# Design review: a minibinder against PTS sugar transporter subunit IIA

Target, PTS sugar transporter subunit IIA from Enterococcaceae: MQQGRILKVGEQAVDKEENILIFFGENITEGLRPYSVVQSIDEPEKIELSVGDKILFGQQEYQVTYVGRLVNQNLQTIQHTSFVFSDEPQDKLTSSVYLTPAKLPDISAGMTITYC

Starting minibinder, 64 residues: EFNMEGYDVLVERLKEGKRILITITDKKGDIVGQALLHSSGKVRKSAQSPSARRVLEKVIKRVQ

Backbone model:
């Protein structure tokens, strides 16, 4: 179990017509900040996500249904992944975590993210 | 995904290919360049050095 914290939600990071959130760590470049959720994960090198694991956005519980090939490496090194909130993954993206239920969580700066 | 001129390059196709995200990392693991390409033709990019920018521009050309 690892915990992170949302430091900032970019002005264009959440689009209600889309089911994806892009997360990066604090070292994200200026050009991508408006489109991303910036997080800081405690001990990110210890994250190992697998299908069936849980991720909590605050108290909002989601279950991992697919983990792209690059996800764990990206989380461990630059605290980066994209979360896709879809019950039916049509494209299995190599850098994305697919989550159920297929509903965007409420997110805000200061929120704890728990990687179970 | 691959190395170019001493940088590690990650190319991600998101949202059914409508967005392409490029992240360039140096040997120390630090992000030194990034770009976000929209299917509309909009490009957002930033780089921390002239050499990182050259690599970023080459990658942008290859994925377009």
């Amino acid at each position: 179990m690892q915990q992170g914290r949302i430091l900032k939600v970019g002005e264009q990071a959440v689009d209600k017509e889309e089911n994806i959130l892009i997360f990066f760590g604090e070292n994200i470049t200026e050009g991508l900040r408006p489109y991303s959720v910036v997080q800081s994960i405690d001990e990110p090198e210890k994250i190992e996500l697998s299908v069936g694991d849980k991720i909590l956005f605050g108290q909002q519980e989601y279950q991992v249904t697919y983990v792209g090939r690059l996800v764990n490496q990206n989380l461990q090194t630059i605290q980066h992944t994209s979360f896709v909130f879809s019950d039916e993954p049509q494209d299995k993206l190599t850098s994305s975590v697919y989550l159920t239920p297929a509903k965007l969580p409420d997110i805000s700066a200061g929120m704890t993210i728990t990687y179970c | 995904e691959f190395n170019m001129e001493g940088y590690d390059v990650l190319v991600e196709r998101l949202k059914e290919g409508k967005r392409i995200l490029i992240t360039i990392t140096d040997k120390k693991g630090d992000i030194v360049g990034q770009a976000l390409l929209h299917s509309s033709g909009k490009v957002r990019k930033s780089a921390q050095s002239p050499s990182a920018r050259r690599v970023l521009e080459k990658v942008i050309k290859r994925v377009q």

The site centred on a hydrophobic surface formed by target Ile20, Ile22, Phe24 and Leu32, with Tyr35 and Ile78 nearby. Its polar features included Glu18, Asn27, Thr29, His80 and Ser95. The starting binder met this surface with its strands and loops, placing Leu14, Leu21 and Leu36 against the hydrophobic side chains. All structures and effects on binding described here were computed with a model, and none was measured.

Each variant was compared with the parent sequence, meaning the best design up to that point.

## p.Ile31Ser

Binder Ile31 lay in a loop and rested against target Asn27 and Ile78. With serine in its place, predicted binding was weaker, and the parent sequence was kept.

The model could not place this variant on the target with confidence, so no contacts could be assigned to Ser31. Serine is small and polar, and it probably could not replace the hydrophobic surface that isoleucine offered to target Ile78.

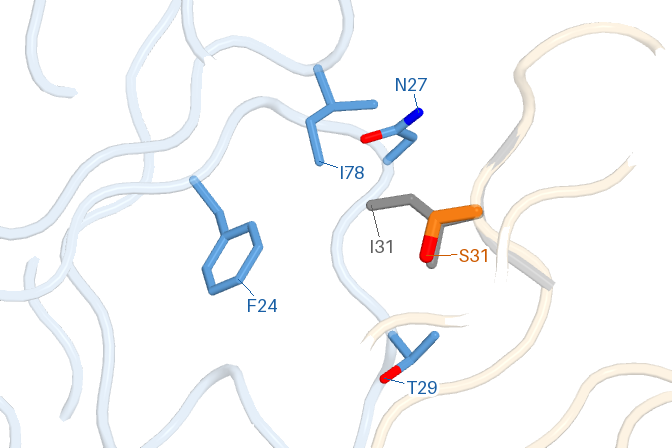
The p.Ile31Ser variant laid onto the parent's pose, with the old side chain in gray, the new one in orange, and target Phe24, Asn27, Thr29 and Ile78 in blue. These views use one predicted model apiece and draw its polar contacts as dashes; only those that persist from model to model count as bonds in the text.

## p.Lys15Asn + p.Gln48Lys

Two binder loops changed together. Lys15 had formed a salt bridge with target Glu18, while Gln48 only grazed target Thr29. The pair scored above the parent sequence, and both mutations were carried forward.

Asn15 hydrogen-bonded to Glu18 and also contacted target Ile20, which binder Leu14 no longer did. Lys48 made only marginal contact with target Asn27 and Thr29. The shorter amide may have fitted more closely beside Glu18, but neither mutation was tested alone, so the gain belonged to the pair.

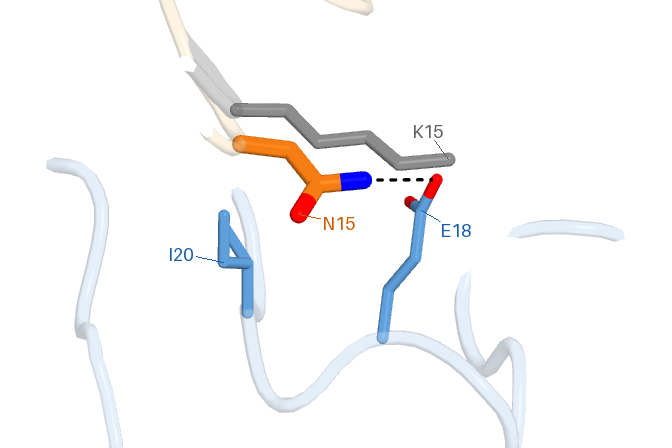
Binder p.Lys15Asn beside target Glu18 and Ile20.

## p.Gly29His

Histidine replaced Gly29, a binder loop residue that scarcely reached target Ile78. This variant was predicted to bind more tightly and became the parent sequence.

His29 lay against target Thr77, while binder Asn15 lost its contact with Ile20. The likely benefit was that a side chain could now cover target surface that glycine had left open.

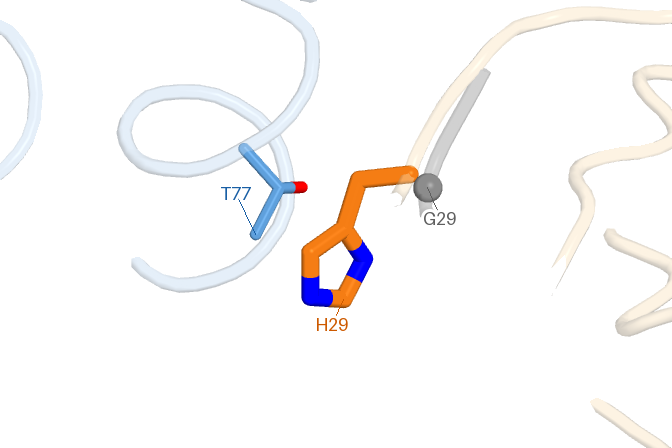
Binder p.Gly29His with target Thr77.

## p.Ile31Asn + p.Gln34Tyr

In the parent sequence, binder Ile31 now contacted target Phe24 and Ile78. Gln34, on the binder's fourth strand, sat against target Phe24, Thr29 and Leu32 and hydrogen-bonded to both the backbone and the side chain of Thr29. Predicted binding was far weaker after the double mutation, which was not kept.

No reliable bound arrangement emerged. Asn31 probably gave up hydrophobic contact, as serine had, and a rigid tyrosine ring would be unlikely to reproduce glutamine's hydrogen bonds. How the loss divided between them was unknown.

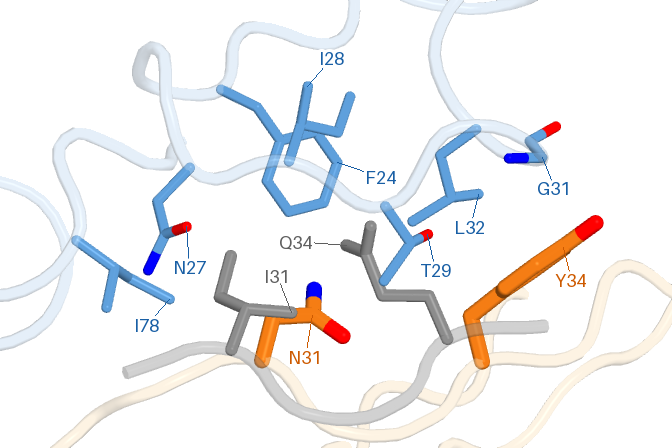
Binder p.Ile31Asn + p.Gln34Tyr among target residues including Phe24, Thr29, Leu32 and Ile78.

## p.Arg44Val

Arg44, on the binder's fifth strand, lay along target Tyr35 and hydrogen-bonded to it. Substituting valine was expected to enhance affinity, and the mutation joined the parent sequence.

Val44 contacted both Gly31 and Tyr35 in the target helix. Binder Lys42 took over hydrogen bonding to Tyr35, and binder Lys48 gained a hydrogen bond to the backbone of target Asn27 and contact with Thr29. Valine is compact and well suited to strands, so it may have let this part of the binder settle closer to the target.

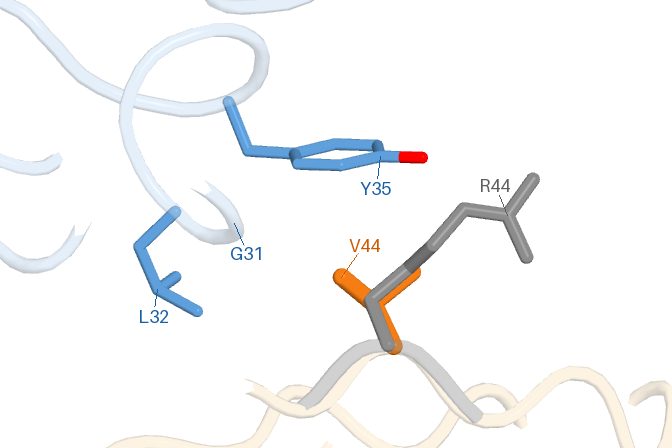
Binder p.Arg44Val with target Gly31, Leu32 and Tyr35.

## p.Glu1Tyr + p.Gln34His

The binder's N-terminal Glu1 only brushed target Leu70 and Gln73, whereas Gln34 was closely engaged with target Phe24, Thr29 and Leu32. Changing them to tyrosine and histidine gave a variant that scored far below the parent sequence, and both original residues stayed.

The contacts did not explain the drop well. Tyr1 met Leu70 and hydrogen-bonded to target Asn74, and His34 kept glutamine's partners and hydrogen bonds while adding target Ile28. Binder Lys48 did lose its contacts with Asn27 and Thr29. A ring may fit poorly at position 34, as the earlier tyrosine also suggested, but Tyr1 could not be excluded as a cause.

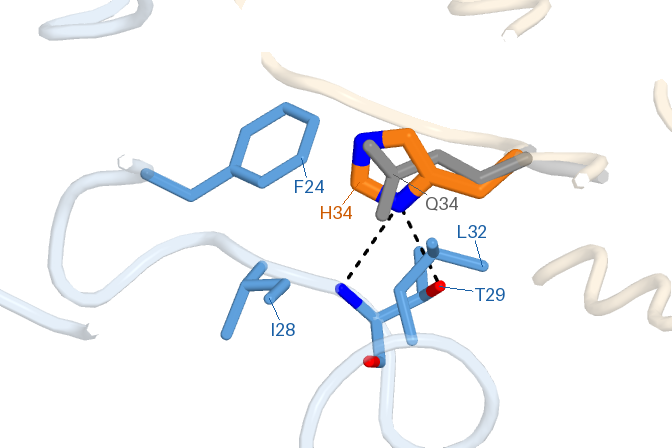
Binder p.Gln34His with target Phe24, Ile28, Thr29 and Leu32.

## p.His29Asn

Binder His29, which rested on target Thr77, was exchanged for asparagine. Predicted binding was about the same, so histidine remained.

Asn29 also reached Thr77, although binder Lys48 lost contact with target Thr29. This suggested that histidine's advantage over glycine came from having a side chain that reached Thr77, with no special need for an imidazole ring.

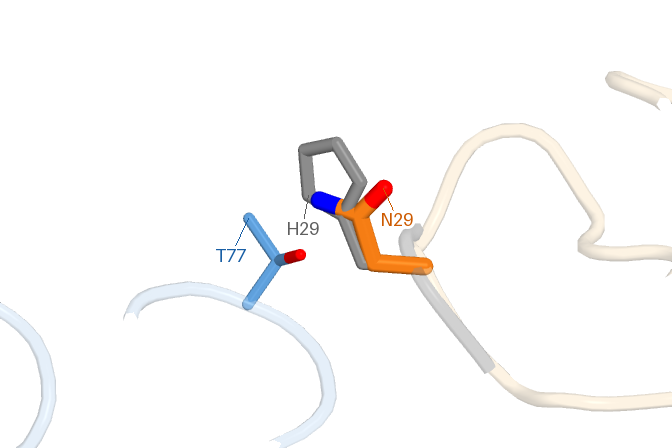
Binder p.His29Asn next to target Thr77.

## p.Glu1Gln + p.Arg19Met

This variant removed two binder charges: Glu1, at the fringe of target Leu70 and Gln73, and Arg19, a third-strand residue salt-bridged to target Glu18. It scored about level with the parent sequence and was not adopted.

Gln1 only skimmed Gln73, and Met19 contacted target Ile22. Binder Lys18 supplied a new salt bridge to Glu18, and Leu14 regained target Ile20. Binder Lys42 traded its hydrogen bond to Tyr35 for simple contact, and Lys48 lost Thr29. The substitute salt bridge and added hydrophobic contact may have balanced the losses.

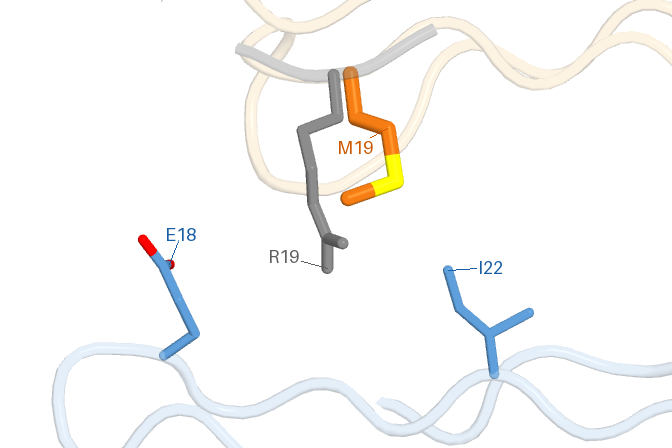
Binder p.Arg19Met with target Glu18 and Ile22.

## p.Ser46Asn

On the binder's fifth strand, Ser46 hydrogen-bonded to target Thr29 and to the backbone of Gly31. By the model, the asparagine variant was about as likely to bind, and serine was retained.

Asn46 kept the bond to Gly31 but touched Thr29 without hydrogen bonding. Binder His38 gained contact with target Tyr35, while Lys48 lost its hold on Asn27 and Thr29. Either small polar side chain appeared able to serve the Gly31 backbone.

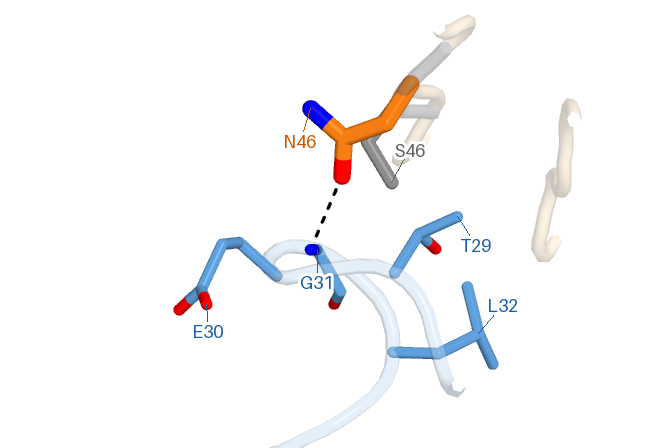
Binder p.Ser46Asn beside target Thr29, Glu30, Gly31 and Leu32.

## p.Lys48Arg

Binder Lys48 reached from its loop to hydrogen-bond with the backbone of target Asn27 and lie against Thr29. Arginine was expected to leave affinity essentially unchanged, and the parent sequence stood.

Arg48 preserved both interactions and added a hydrogen bond to the backbone of target Ile28, while binder His38 met Tyr35. Both long, basic side chains seemed to suit this target loop. An extra hydrogen bond can yield little when it merely replaces one to water.

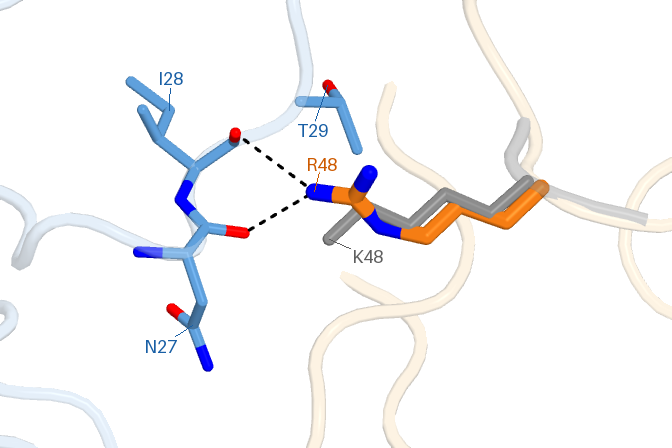
Binder p.Lys48Arg with target Asn27, Ile28 and Thr29.

## p.Glu1Ser

Here Glu1, with its faint contacts to target Leu70 and Gln73, was the only binder residue mutated. Predicted binding was stronger with serine, which was carried forward.

Ser1 only grazed Leu70 and nothing else shifted, so the contacts offered no clear explanation. A small residue may simply suit this terminus. Charge removal alone was a doubtful reason, since glutamine and tyrosine also removed the charge without a gain, though each came with a second mutation.

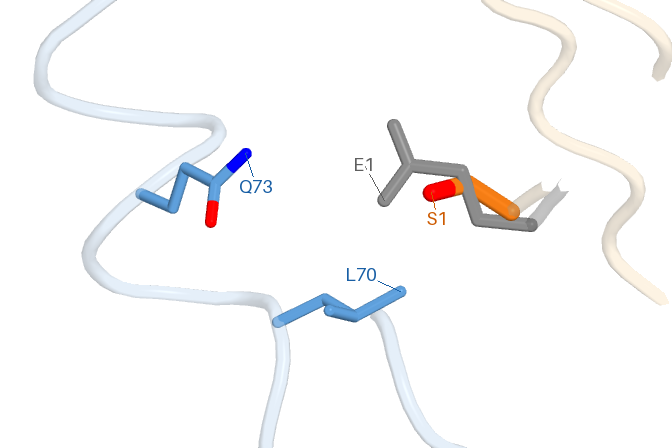
Binder p.Glu1Ser near target Leu70 and Gln73.

## p.Glu16Arg

Binder Glu16 sat in a loop at the edge of target Gln90 and Asp91. Reversing its charge with arginine made little difference to predicted binding, and glutamate stayed.

Arg16 formed a salt bridge with target Glu88. A positive charge is a natural match for this acidic stretch, but a peripheral salt bridge may only just repay the cost of shedding water and ordering a flexible side chain.

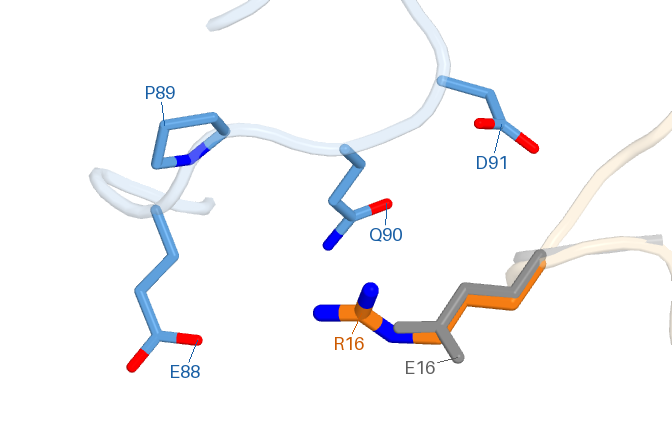
Binder p.Glu16Arg with target Glu88, Pro89, Gln90 and Asp91.

## p.Asn15Gly + p.Glu16Leu

Of these neighbouring binder loop residues, Asn15 hydrogen-bonded to target Glu18, and Glu16 hardly engaged Gln90 and Asp91. The variant was predicted to bind about as tightly as the parent sequence and did not replace it.

Gly15 had only slight contact with target Glu18 and Ile20, while Leu16 settled against Gln90. The new contact may have offset the lost hydrogen bond, or neither interaction may have mattered much.

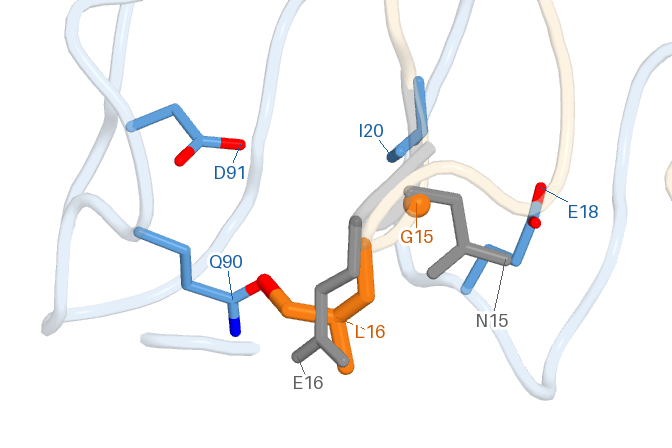
Binder p.Asn15Gly + p.Glu16Leu with target Glu18, Ile20, Gln90 and Asp91.

## p.Gly33Gln

Gly33, on the binder's fourth strand, came just within reach of target Thr29. The glutamine variant scored on a par with the parent sequence and was set aside.

Gln33 found no consistent partner on the target. Binder Ser46 gained contact with Gly31, and Lys48 lay against Asn27 while moving its backbone hydrogen bond from that residue to Ile28. Because side chains alternate sides along a strand, Gln33 probably pointed away from the face used by Gln34.

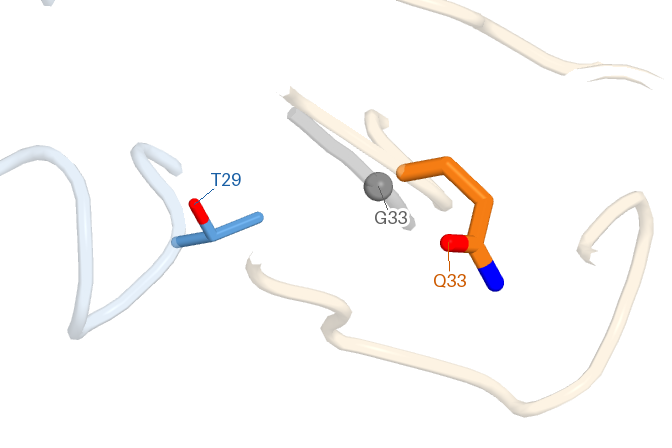
Binder p.Gly33Gln with target Thr29.

## p.Arg19Lys

Lysine replaced binder Arg19, the salt-bridge partner of target Glu18. Expected affinity hardly moved, leaving arginine in the parent sequence.

Lys19 maintained the salt bridge. Elsewhere, binder Glu16 gained contact with target Gln90, and binder Thr25 lost contact with Ile78. Together with the methionine variant, this suggested that arginine's guanidinium group was dispensable here.

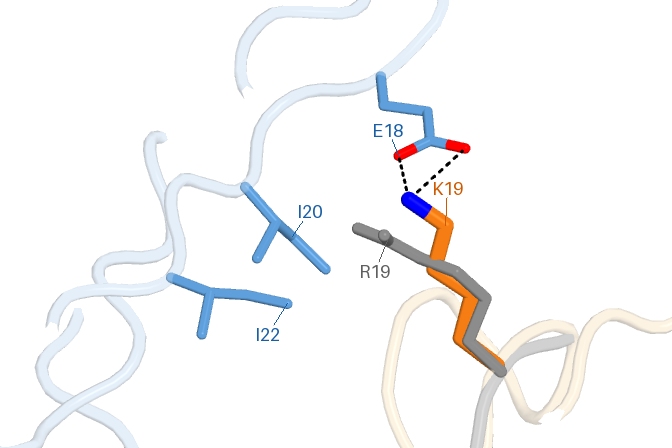
Binder p.Arg19Lys beside target Glu18, Ile20 and Ile22.

## p.Glu16Lys

Binder Glu16, loosely adjacent to target Gln90 and Asp91, was changed to lysine. The model rated binding about equally likely, and the mutation was not retained.

Lys16 made no persistent contact with the target. Acidic, basic and, in a double mutant, hydrophobic residues had all given similar results, implying that position 16 contributed little.

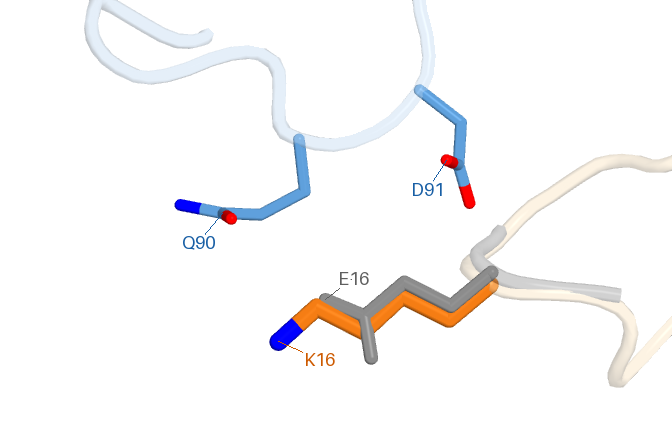
Binder p.Glu16Lys near target Gln90 and Asp91.

## p.Glu1Ser + p.Lys15Asn + p.Gly29His + p.Arg44Val + p.Gln48Lys

The best design overall combined these five mutations. It scored far above the starting sequence, and its interface was predicted with confidence.

Final sequence: SFNMEGYDVLVERLNEGKRILITITDKKHDIVGQALLHSSGKVVKSAKSPSARRVLEKVIKRVQ

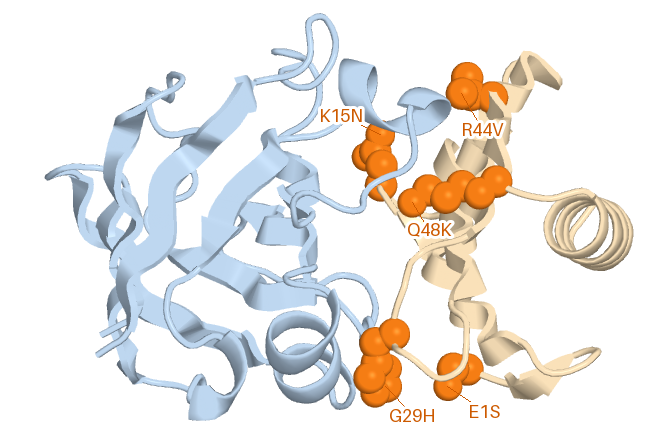
The whole final complex, with the target in pale blue, the binder in pale orange, and side chains that differ from the start as orange spheres.

## What this target wants from a binder

The predictions favored a hydrophobic centre with well-placed polar groups around it. In the final model, binder Leu14, Leu21 and Leu36 together covered target Ile22, Phe24, Leu32 and Tyr35. Binder Thr25 met Ile78, and Glu12 hydrogen-bonded to His80. These positions were never mutated, so the case for them rested on their contacts alone.

The clearest residue to preserve was binder Ile31, a hydrophobic side chain against target Phe24 and Ile78. Binder Gln34, hydrogen-bonded to target Thr29, also looked worth keeping, although it was changed only in double mutants. The predictions argued against small polar residues at position 31 and, less certainly, against rings at position 34.

Around that centre, the model favored compact valine over arginine at binder position 44, facing target Gly31 and Tyr35, and histidine or asparagine over glycine at position 29, facing Thr77. It accepted serine or asparagine at 46 for the Gly31 backbone, and lysine or arginine at 48 for the Asn27 backbone. Asn15 and Lys48 were favored as a pair, and serine was preferred at position 1 for unclear reasons. Binder positions 16, 19 and 33 tolerated the changes tried without a predicted gain, and an extra salt bridge or hydrogen bond at the rim was not by itself enough to strengthen predicted binding.